Q: The target is a DinB-like domain-containing protein from Flavobacteriia: MEEQIYYLGLIRKNIINELENHSLQQLLYIPVGFKNNIFWNAAHVLATQQLIMYYLTETKMYVDKSFIERYKKGTIGTTEMSEKEVEELIEVLEQTPKLLYKDYRSEKLAYYKPYSTSFGAKLESIEDAIQFNNIHEGIHFGYILALKKNIPF

The starting design is an 81-residue minibinder: QLLYSNMSPEARRQLDAETADPDNTNEQYGPDGTETLSDRLSREADEREERLDAEAAAEGRKRPSYVERVRRAVRGEDPDQ

This is the structural model for those sequences.
Amino acid sequence: MEEQIYYLGLIRKNIINELENHSLQQLLYIPVGFKNNIFWNAAHVLATQQLIMYYLTETKMYVDKSFIERYKKGTIGTTEMSEKEVEELIEVLEQTPKLLYKDYRSEKLAYYKPYSTSFGAKLESIEDAIQFNNIHEGIHFGYILALKKNIPF
Amino acid sequence: QLLYSNMSPEARRQLDAETADPDNTNEQYGPDGTETLSDRLSREADEREERLDAEAAAEGRKRPSYVERVRRAVRGEDPDQ
Repeated sequence: MEEQIYYLGLIRKNIINELENHSLQQLLYIPVGFKNNIFWNAAHVLATQQLIMYYLTETKMYVDKSFIERYKKGTIGTTEMSEKEVEELIEVLEQTPKLLYKDYRSEKLAYYKPYSTSFGAKLESIEDAIQFNNIHEGIHFGYILALKKNIPF
Repeated sequence: QLLYSNMSPEARRQLDAETADPDNTNEQYGPDGTETLSDRLSREADEREERLDAEAAAEGRKRPSYVERVRRAVRGEDPDQ
């Protein structure tokens, strides 16, 4: 599992680089044919990681219900955000893989409520969730790269 | 963006379904295929959050933001203190 958590850190570094290398206007832009933006995809991977690793292990999430409701599947990209809020998301994206490593090693995440994803993955342990989450965050990183190519400024 | 923002809610749902991001697979159904994970969170989660809200209000303070909770956890502190 340590290697999978290391790869999560690599995925997060790449997502963070995209947040740092775009203006606020670019991060919030929703191209024609899309319903979300770069910022939404970055926040969405955090929301999902917290749901499948903390909520489903009956461990308190670091994000709250309002964060989940704002960035869960089916929501649209917000067009209003401050640079401070972007910086705060970057900080949390960087730290939550480190917190996951600490929480995993302390056995906080031993209980798992089984969950069947529409992707076809059955999540029956924290180890299953860590492996699936790396796929999921990689998909959203790829989506960020597609959005990036459709920003005309 | 103009097209999307001027649409009725029903037309937006239809466009969303046709252009939806299919890679968010953990929100489709719960263990029995009957609810999303987010719906379950809303239904099951909130007594703890309500108690924490009540405790903070009784003490005349605001609960910490998600970023502050992470900062506290990194320092080895209680995220909700």

Where do the two meet?

A: Binder helix 2 lies against target Leu51, Tyr55, Met61 and Ile68, and helix 3 covers target Tyr62, Val92 and Leu99. Several target lysines border these hydrophobic patches, and a long binder loop reaches toward target His140. All structures here, and all gains, losses and unchanged outcomes, are computed rather than measured.

Q: With the starting design as the parent, what does N6Q/N24D/Q28R/P64L do in the binder's loops?

A: It is predicted to be neutral. Asp24 forms a salt bridge with target Lys73, where Asn24 had no steady partner, and Arg28 grazes the same lysine. Positions 6 and 64 make no lasting contact before or after. The parent stays.

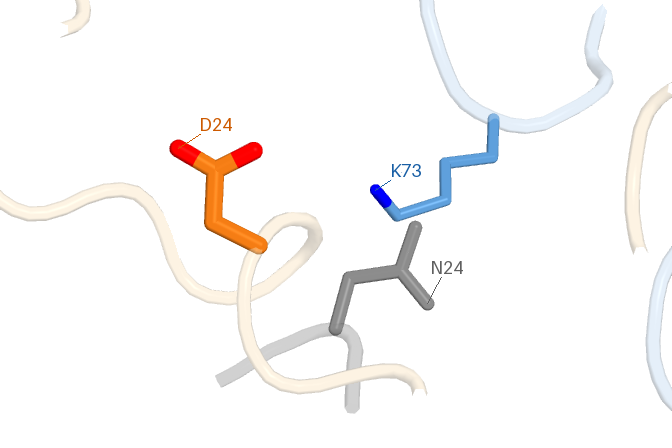
N24D beside target Lys73, with the old binder laid onto the new pose; old side chains are gray, new ones orange and target residues blue. In every panel, a dashed line is a polar contact in that particular model; only those that persist from model to model count as bonds in the text.

Q: And N24D alone?

A: Predicted affinity is about the same. This time Asp24 only brushes target Lys73. The binder's Asp23 gains a backbone hydrogen bond to that lysine, while its Glu49 loses a salt bridge to target Lys60.

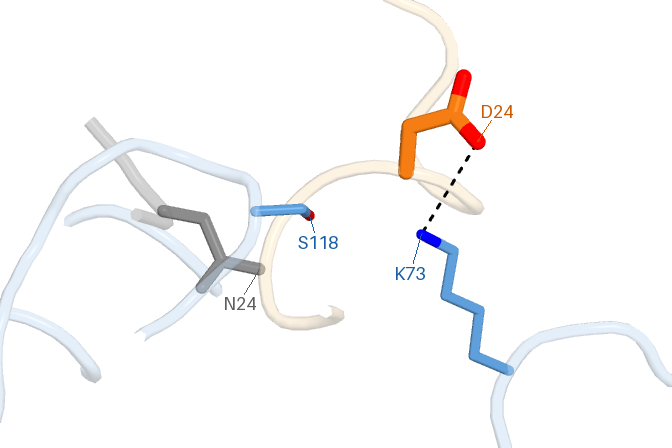
N24D with target Lys73 and Ser118, the old binder overlaid on the new pose.

Q: What about D21S/N26M/P31L/A73L?

A: This variant is expected to hurt. It cannot be placed reliably on the target, so its contacts are unknown. In the parent, the three loop positions make little or no contact, whereas Ala73 of helix 3 sits against target Tyr62 and Leu99. Leucine might crowd that spot, but its effect is not isolated.

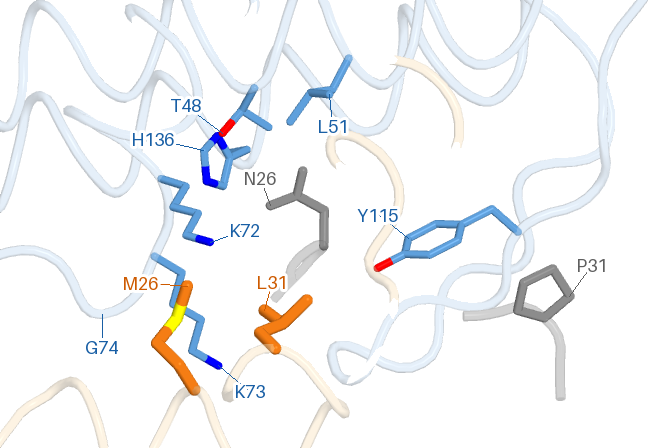
N26M and P31L laid onto the parent's pose, near target residues including Leu51, Lys73, Tyr115 and His136.

Q: Does Y4E, near the binder's N terminus, matter?

A: It is predicted to be neutral. Neither tyrosine nor glutamate holds a contact there, and the contacts that change elsewhere bring no net benefit.

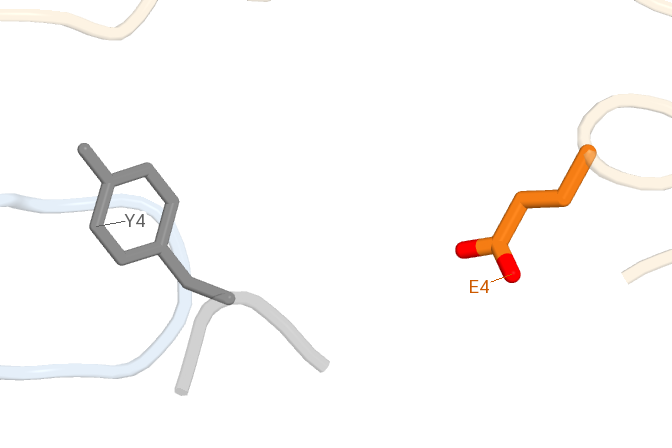
Y4E, the old binder overlaid on the new pose, with no target residue close enough to draw.

Q: How does N26F/E27D/A73L/D80E fare?

A: Predicted affinity is lower, and no dependable pose emerges. The parent's Glu27 rests on target Lys73, while its Asn26 and Asp80 only skim the surface. Again A73L comes with a large hydrophobic residue at position 26, so either could be at fault, as could the other mutations.

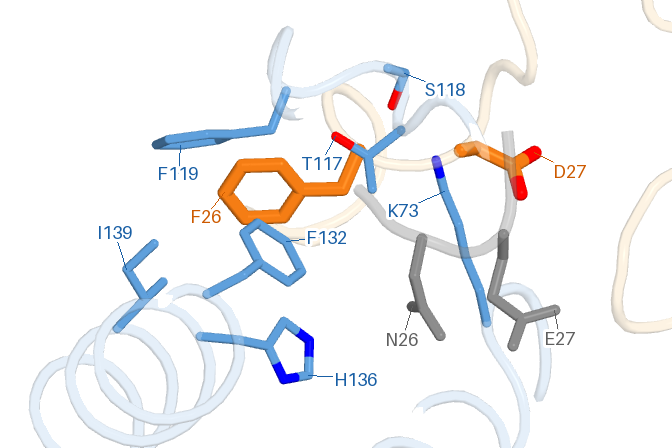
N26F and E27D laid onto the parent's pose, near target residues including Lys73, Thr117 and Phe132.

Q: What happens with R40M in helix 2?

A: Binding is expected to stay level. Arg40 sits near the like charge of target Lys113, whereas methionine packs against that lysine and makes a backbone hydrogen bond to target Tyr55. Any relief may be offset elsewhere, since the binder's Glu27 loses its packing on target Lys73 and its Glu49 loses the bridge to target Lys60.

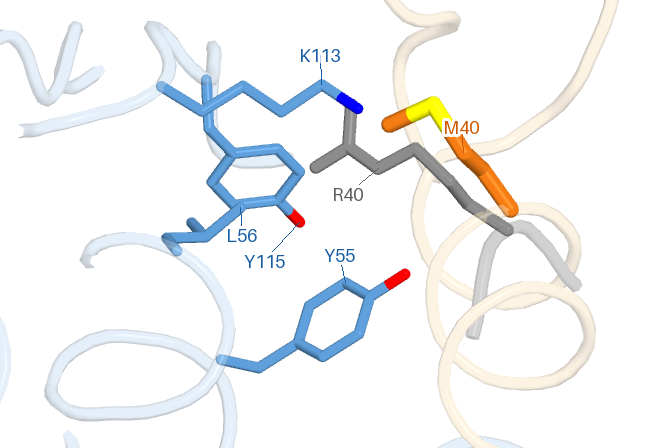
R40M among target Tyr55, Leu56, Lys113 and Tyr115.

Q: And D23N/L41N, in the long loop and helix 2?

A: The pair is predicted to be neutral. Position 23 loses its hydrogen bond to target His140. Leu41 touches target Tyr55, Met61 and Ile68, while Asn41, in a shifted pose, meets target Leu51 and Tyr55. The contacts do not explain why a polar residue is tolerated on this hydrophobic patch.

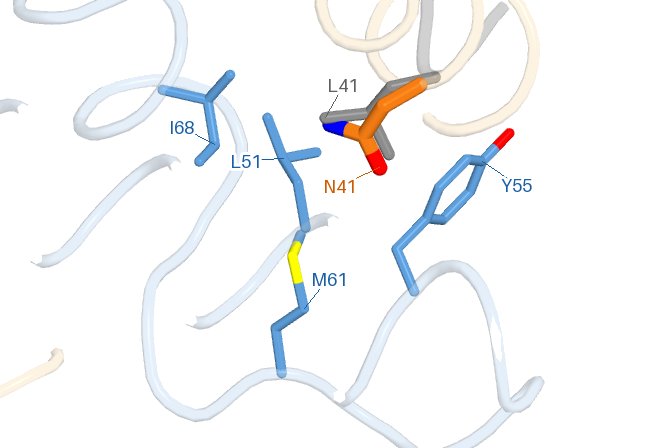
L41N with target Leu51, Tyr55, Met61 and Ile68.

Q: What of D23S/R40W/L41M/R69E?

A: It is predicted to diminish binding, and the pose is too uncertain to read. Several interface residues change together, including Arg69 of helix 3, which hydrogen-bonds to the backbone of target Met61 and Tyr62. A glutamate side chain cannot donate such bonds, which is one possible cause.

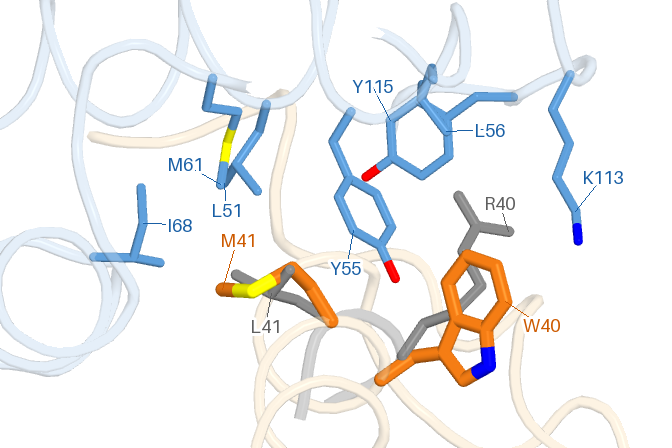
L41M and R40W near target residues including Tyr55, Met61, Lys113 and Tyr115.

Q: How about L41D/R71N?

A: That is predicted to be deleterious, with no trustworthy placement. In the parent's pose, Asp41 would put a charge on the hydrophobic patch, generally costlier than a neutral asparagine. R71N also removes a salt bridge from helix 3 to target Glu91. Both may contribute.

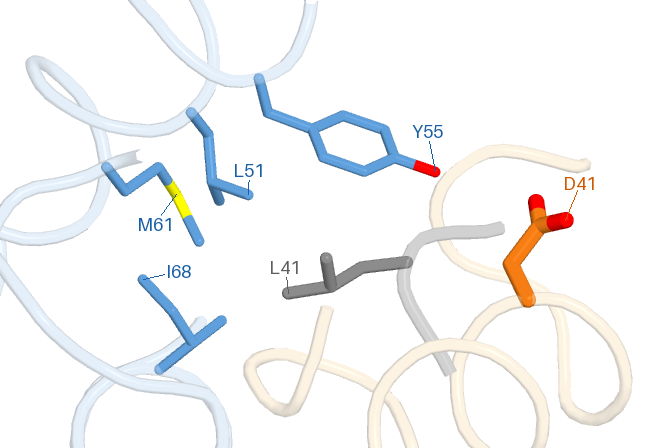
L41D laid onto the parent's pose, with target Leu51, Tyr55, Met61 and Ile68.

Q: What does S38Q/D80I do?

A: Predicted affinity hardly moves. In helix 2, position 38 trades target Lys72 for Lys73. In the binder's tail, Ile80 leans on target Lys60, which Asp80 scarcely reached, and Pro79 meets target Tyr62. The starting design remains the parent.

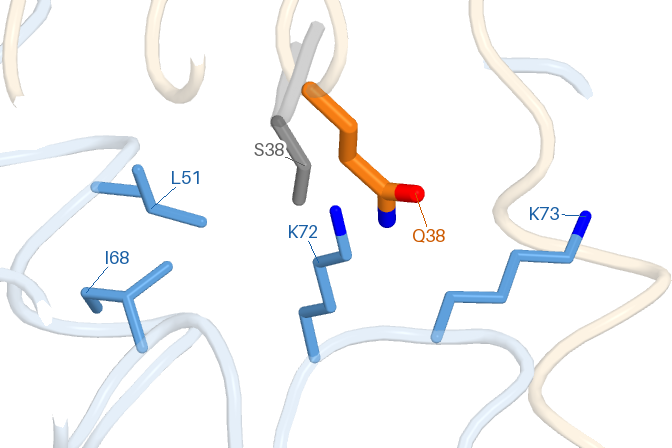
S38Q with target Leu51, Ile68, Lys72 and Lys73.

Q: And A20L, in the long loop?

A: It is predicted to boost binding. Alanine only grazes target Lys35, but leucine packs against target Phe34 and Tyr143 and makes a backbone hydrogen bond to the latter. Covering these aromatic rings plausibly anchors the loop, and the binder's Asp16 and Asp23 gain polar contacts too. This variant becomes the parent.

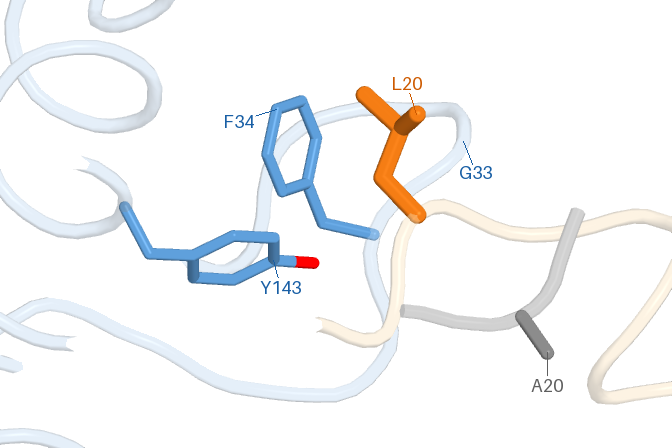
A20L with target Gly33, Phe34 and Tyr143, the old binder overlaid on the new pose.

Q: On that parent, what does Q1Y/L15K/T19R/S42H do?

A: It is expected to hurt. Position 42 in helix 2 moves from target Lys72 to Lys65, the pose shifts, and the binder's Leu20 loses its packing on target Tyr143. The other new residues find no steady partner. Positions 15 and 19 lie near target Lys35 in the parent, so positive charges there may be repelled.

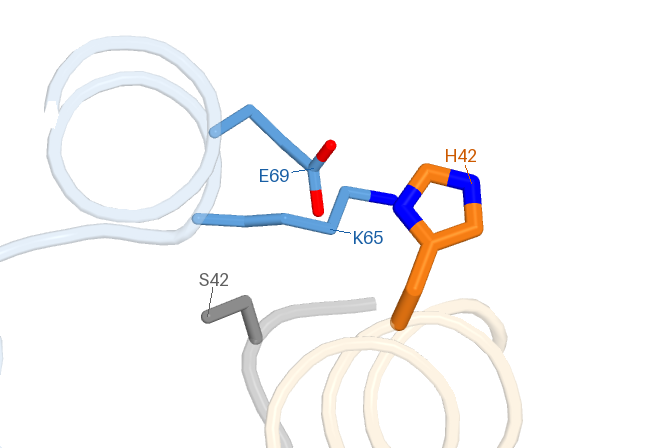
S42H with target Lys65 and Glu69, the old binder overlaid on the new pose.

Q: What about T19V/L20A/E27D/D80W?

A: Predicted affinity is higher, and all four mutations carry forward. Ala20 gives up leucine's contacts, but in a shifted pose Val19 takes over target Tyr143. Asp27 still touches target Ser118 but lacks glutamate's bridge to target Lys73. In the tail, Trp80 exchanges a salt bridge with target Lys60 for packing on that lysine and target Tyr62, plus a hydrogen bond to the backbone of target Met61. A broad ring bearing an NH suits both roles, though its share of the gain is unknown.

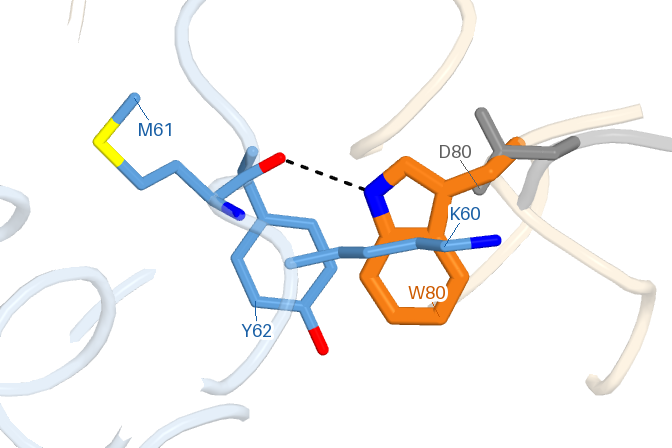
D80W with target Lys60, Met61 and Tyr62.

Q: How does L41F/E50V in helix 2 compare?

A: It is predicted to be strongly deleterious. Phe41 keeps target Leu51 and Tyr55 but swaps target Leu56 and Tyr115 for Met61, Lys65 and Ile68 as the pose moves. Val50 loses glutamate's contact with target Lys65. The bulky ring may displace the helix, the missing acid may matter, or both.

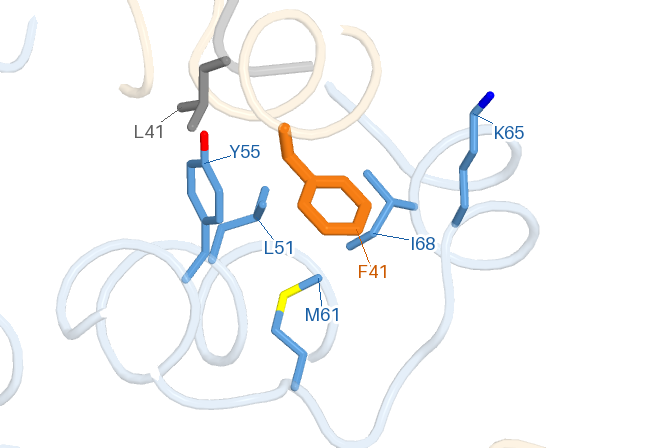
L41F with target Leu51, Tyr55, Met61, Lys65 and Ile68, the old binder overlaid on the new pose.

Q: And V19F/D23S?

A: The expected effect is neutral, so the parent stays. Phenylalanine rests on target Tyr143 as valine does, suggesting room for different hydrophobic sizes. Ser23 touches target Lys35, replacing an aspartate that has no steady contact in this parent.

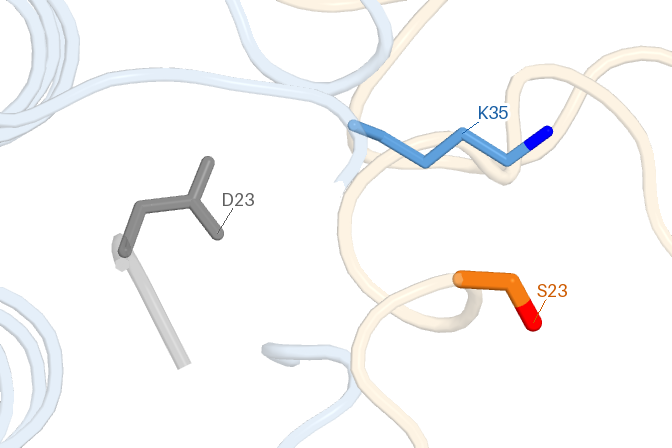
D23S with target Lys35, the old binder overlaid on the new pose.

Q: What does V19T do by itself?

A: It is predicted to diminish binding. Threonine is shaped much like valine but has a hydroxyl in place of a methyl. The contact with target Tyr143 disappears and the pose shifts. Together with the tolerance of phenylalanine, this suggests that position 19 benefits from a nonpolar side chain.

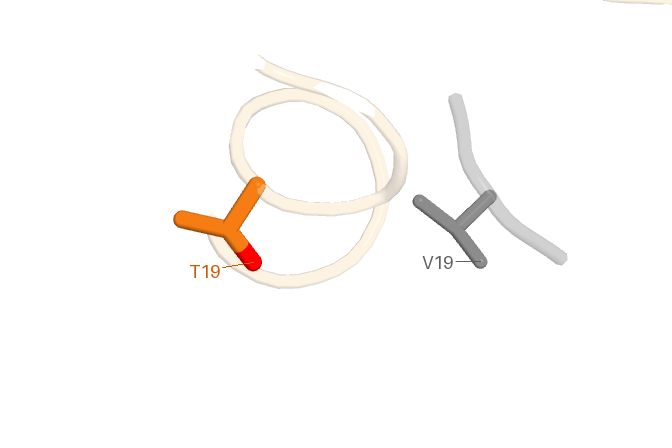
V19T, the old binder overlaid on the new pose, with no target residue close enough to draw.

Q: What about N24D/D27E?

A: The pair is predicted to be beneficial and gives the new parent. Asn24 only skims target Ser118 and Phe119, while Asp24, in a shifted pose, forms salt bridges with target Lys35 and Lys73. The longer Glu27 also pairs with target Lys73, and the binder's Asp23 hydrogen-bonds to target His140. N24D is predicted to be neutral in the starting design, which already has Glu27, so the value of these acids seems to depend on the surrounding sequence.

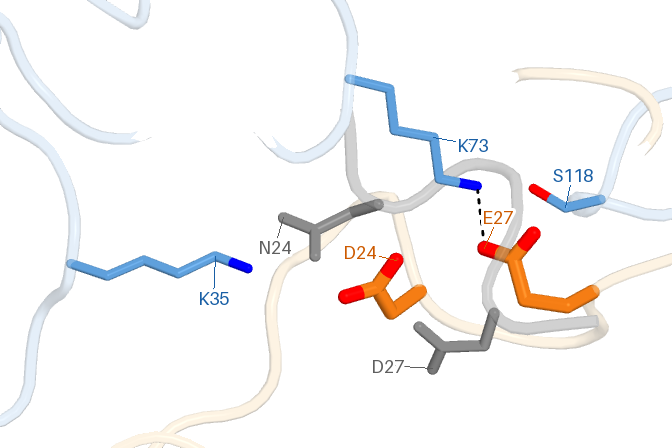
N24D and D27E with target Lys35, Lys73 and Ser118, the old binder overlaid on the new pose.

Q: How does E44I/E50D in helix 2 fare?

A: Predicted affinity is far lower. Ile44 still touches target Tyr55 but cannot keep glutamate's salt bridge to target Lys113. The shorter Asp50 retains the bridge to target Lys65 without the packing. The binder's Asp24 and Glu27 each lose a salt bridge as well. The two mutations' effects cannot be separated.

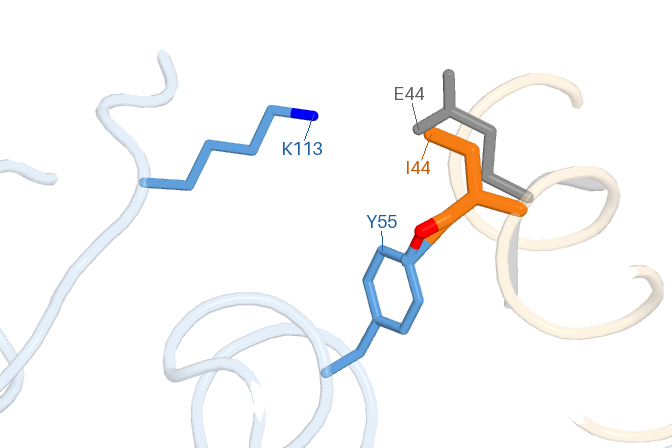
E44I with target Tyr55 and Lys113.

Q: And R69W in helix 3?

A: It is expected to hurt badly. In this parent, Arg69 hydrogen-bonds to the backbone of target Met61 and Val63. Tryptophan lies against target Tyr62, Val63 and Asp64 but makes neither bond. The pose shifts and the long loop loses contacts, so packing apparently cannot replace arginine's hold on the backbone.

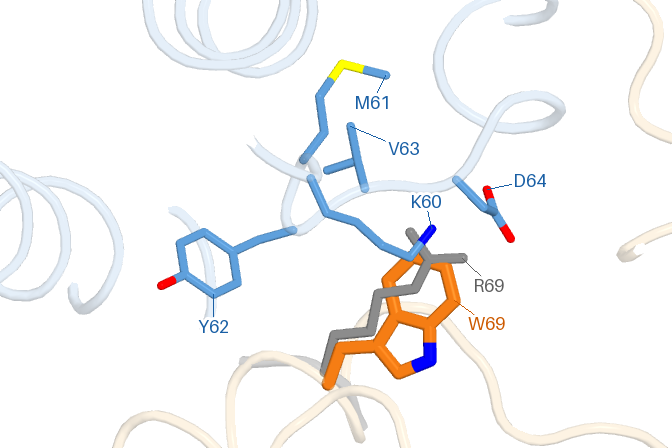
R69W with target Lys60, Met61, Tyr62, Val63 and Asp64.

Q: Which design comes out best overall?

A: The parent produced by N24D/D27E, whose predicted affinity is far higher than the starting design's and whose interface is modelled with confidence. Positions 20 and 27 are back to their starting residues, so the net change is T19V/N24D/D80W.

Its sequence is: QLLYSNMSPEARRQLDAEVADPDDTNEQYGPDGTETLSDRLSREADEREERLDAEAAAEGRKRPSYVERVRRAVRGEDPWQ

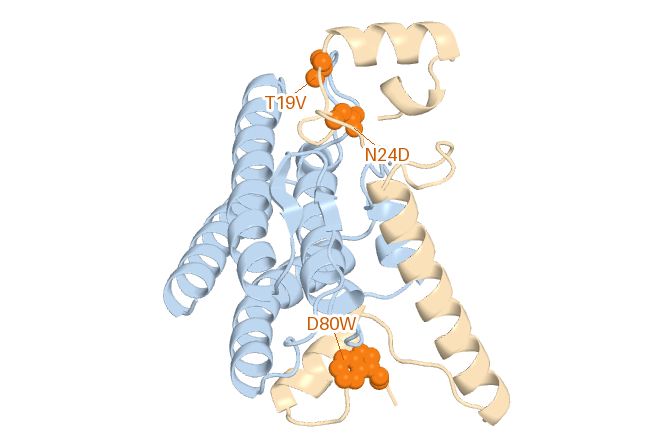
The final complex, with the target pale blue, the binder pale orange and side chains that differ from the start as orange spheres.

Q: So what does this target want from a binder?

A: The predictions favor hydrophobic packing edged by polar contacts. In helix 2, Leu41 and Ala45 cover the patch around target Tyr55, with Glu44 and Glu50 pairing with target Lys113 and Lys65. In helix 3, Tyr66, Val70 and a small Ala73 cover the patch formed by target Tyr62, Val92 and Leu99, while Arg71 pairs with target Glu91. Arg69 and the tail's Trp80 donate hydrogen bonds to the target backbone around Met61.

In the long loop, they favor acids at 24 and 27 facing target Lys35 and Lys73, and the final model has the binder's Asp23 bonded to target His44, His136 and His140. They also favor a nonpolar residue at 19 or 20, although in the final model it is the binder's Pro22 that rests on target Tyr143.

The clearest things to avoid are tryptophan at 69 and threonine at 19. Combined mutations also argue, less directly, against a charge or an aromatic ring at 41, replacing the glutamates at 44 and 50, extra bulk at 26 and 73, and positive charges near target Lys35.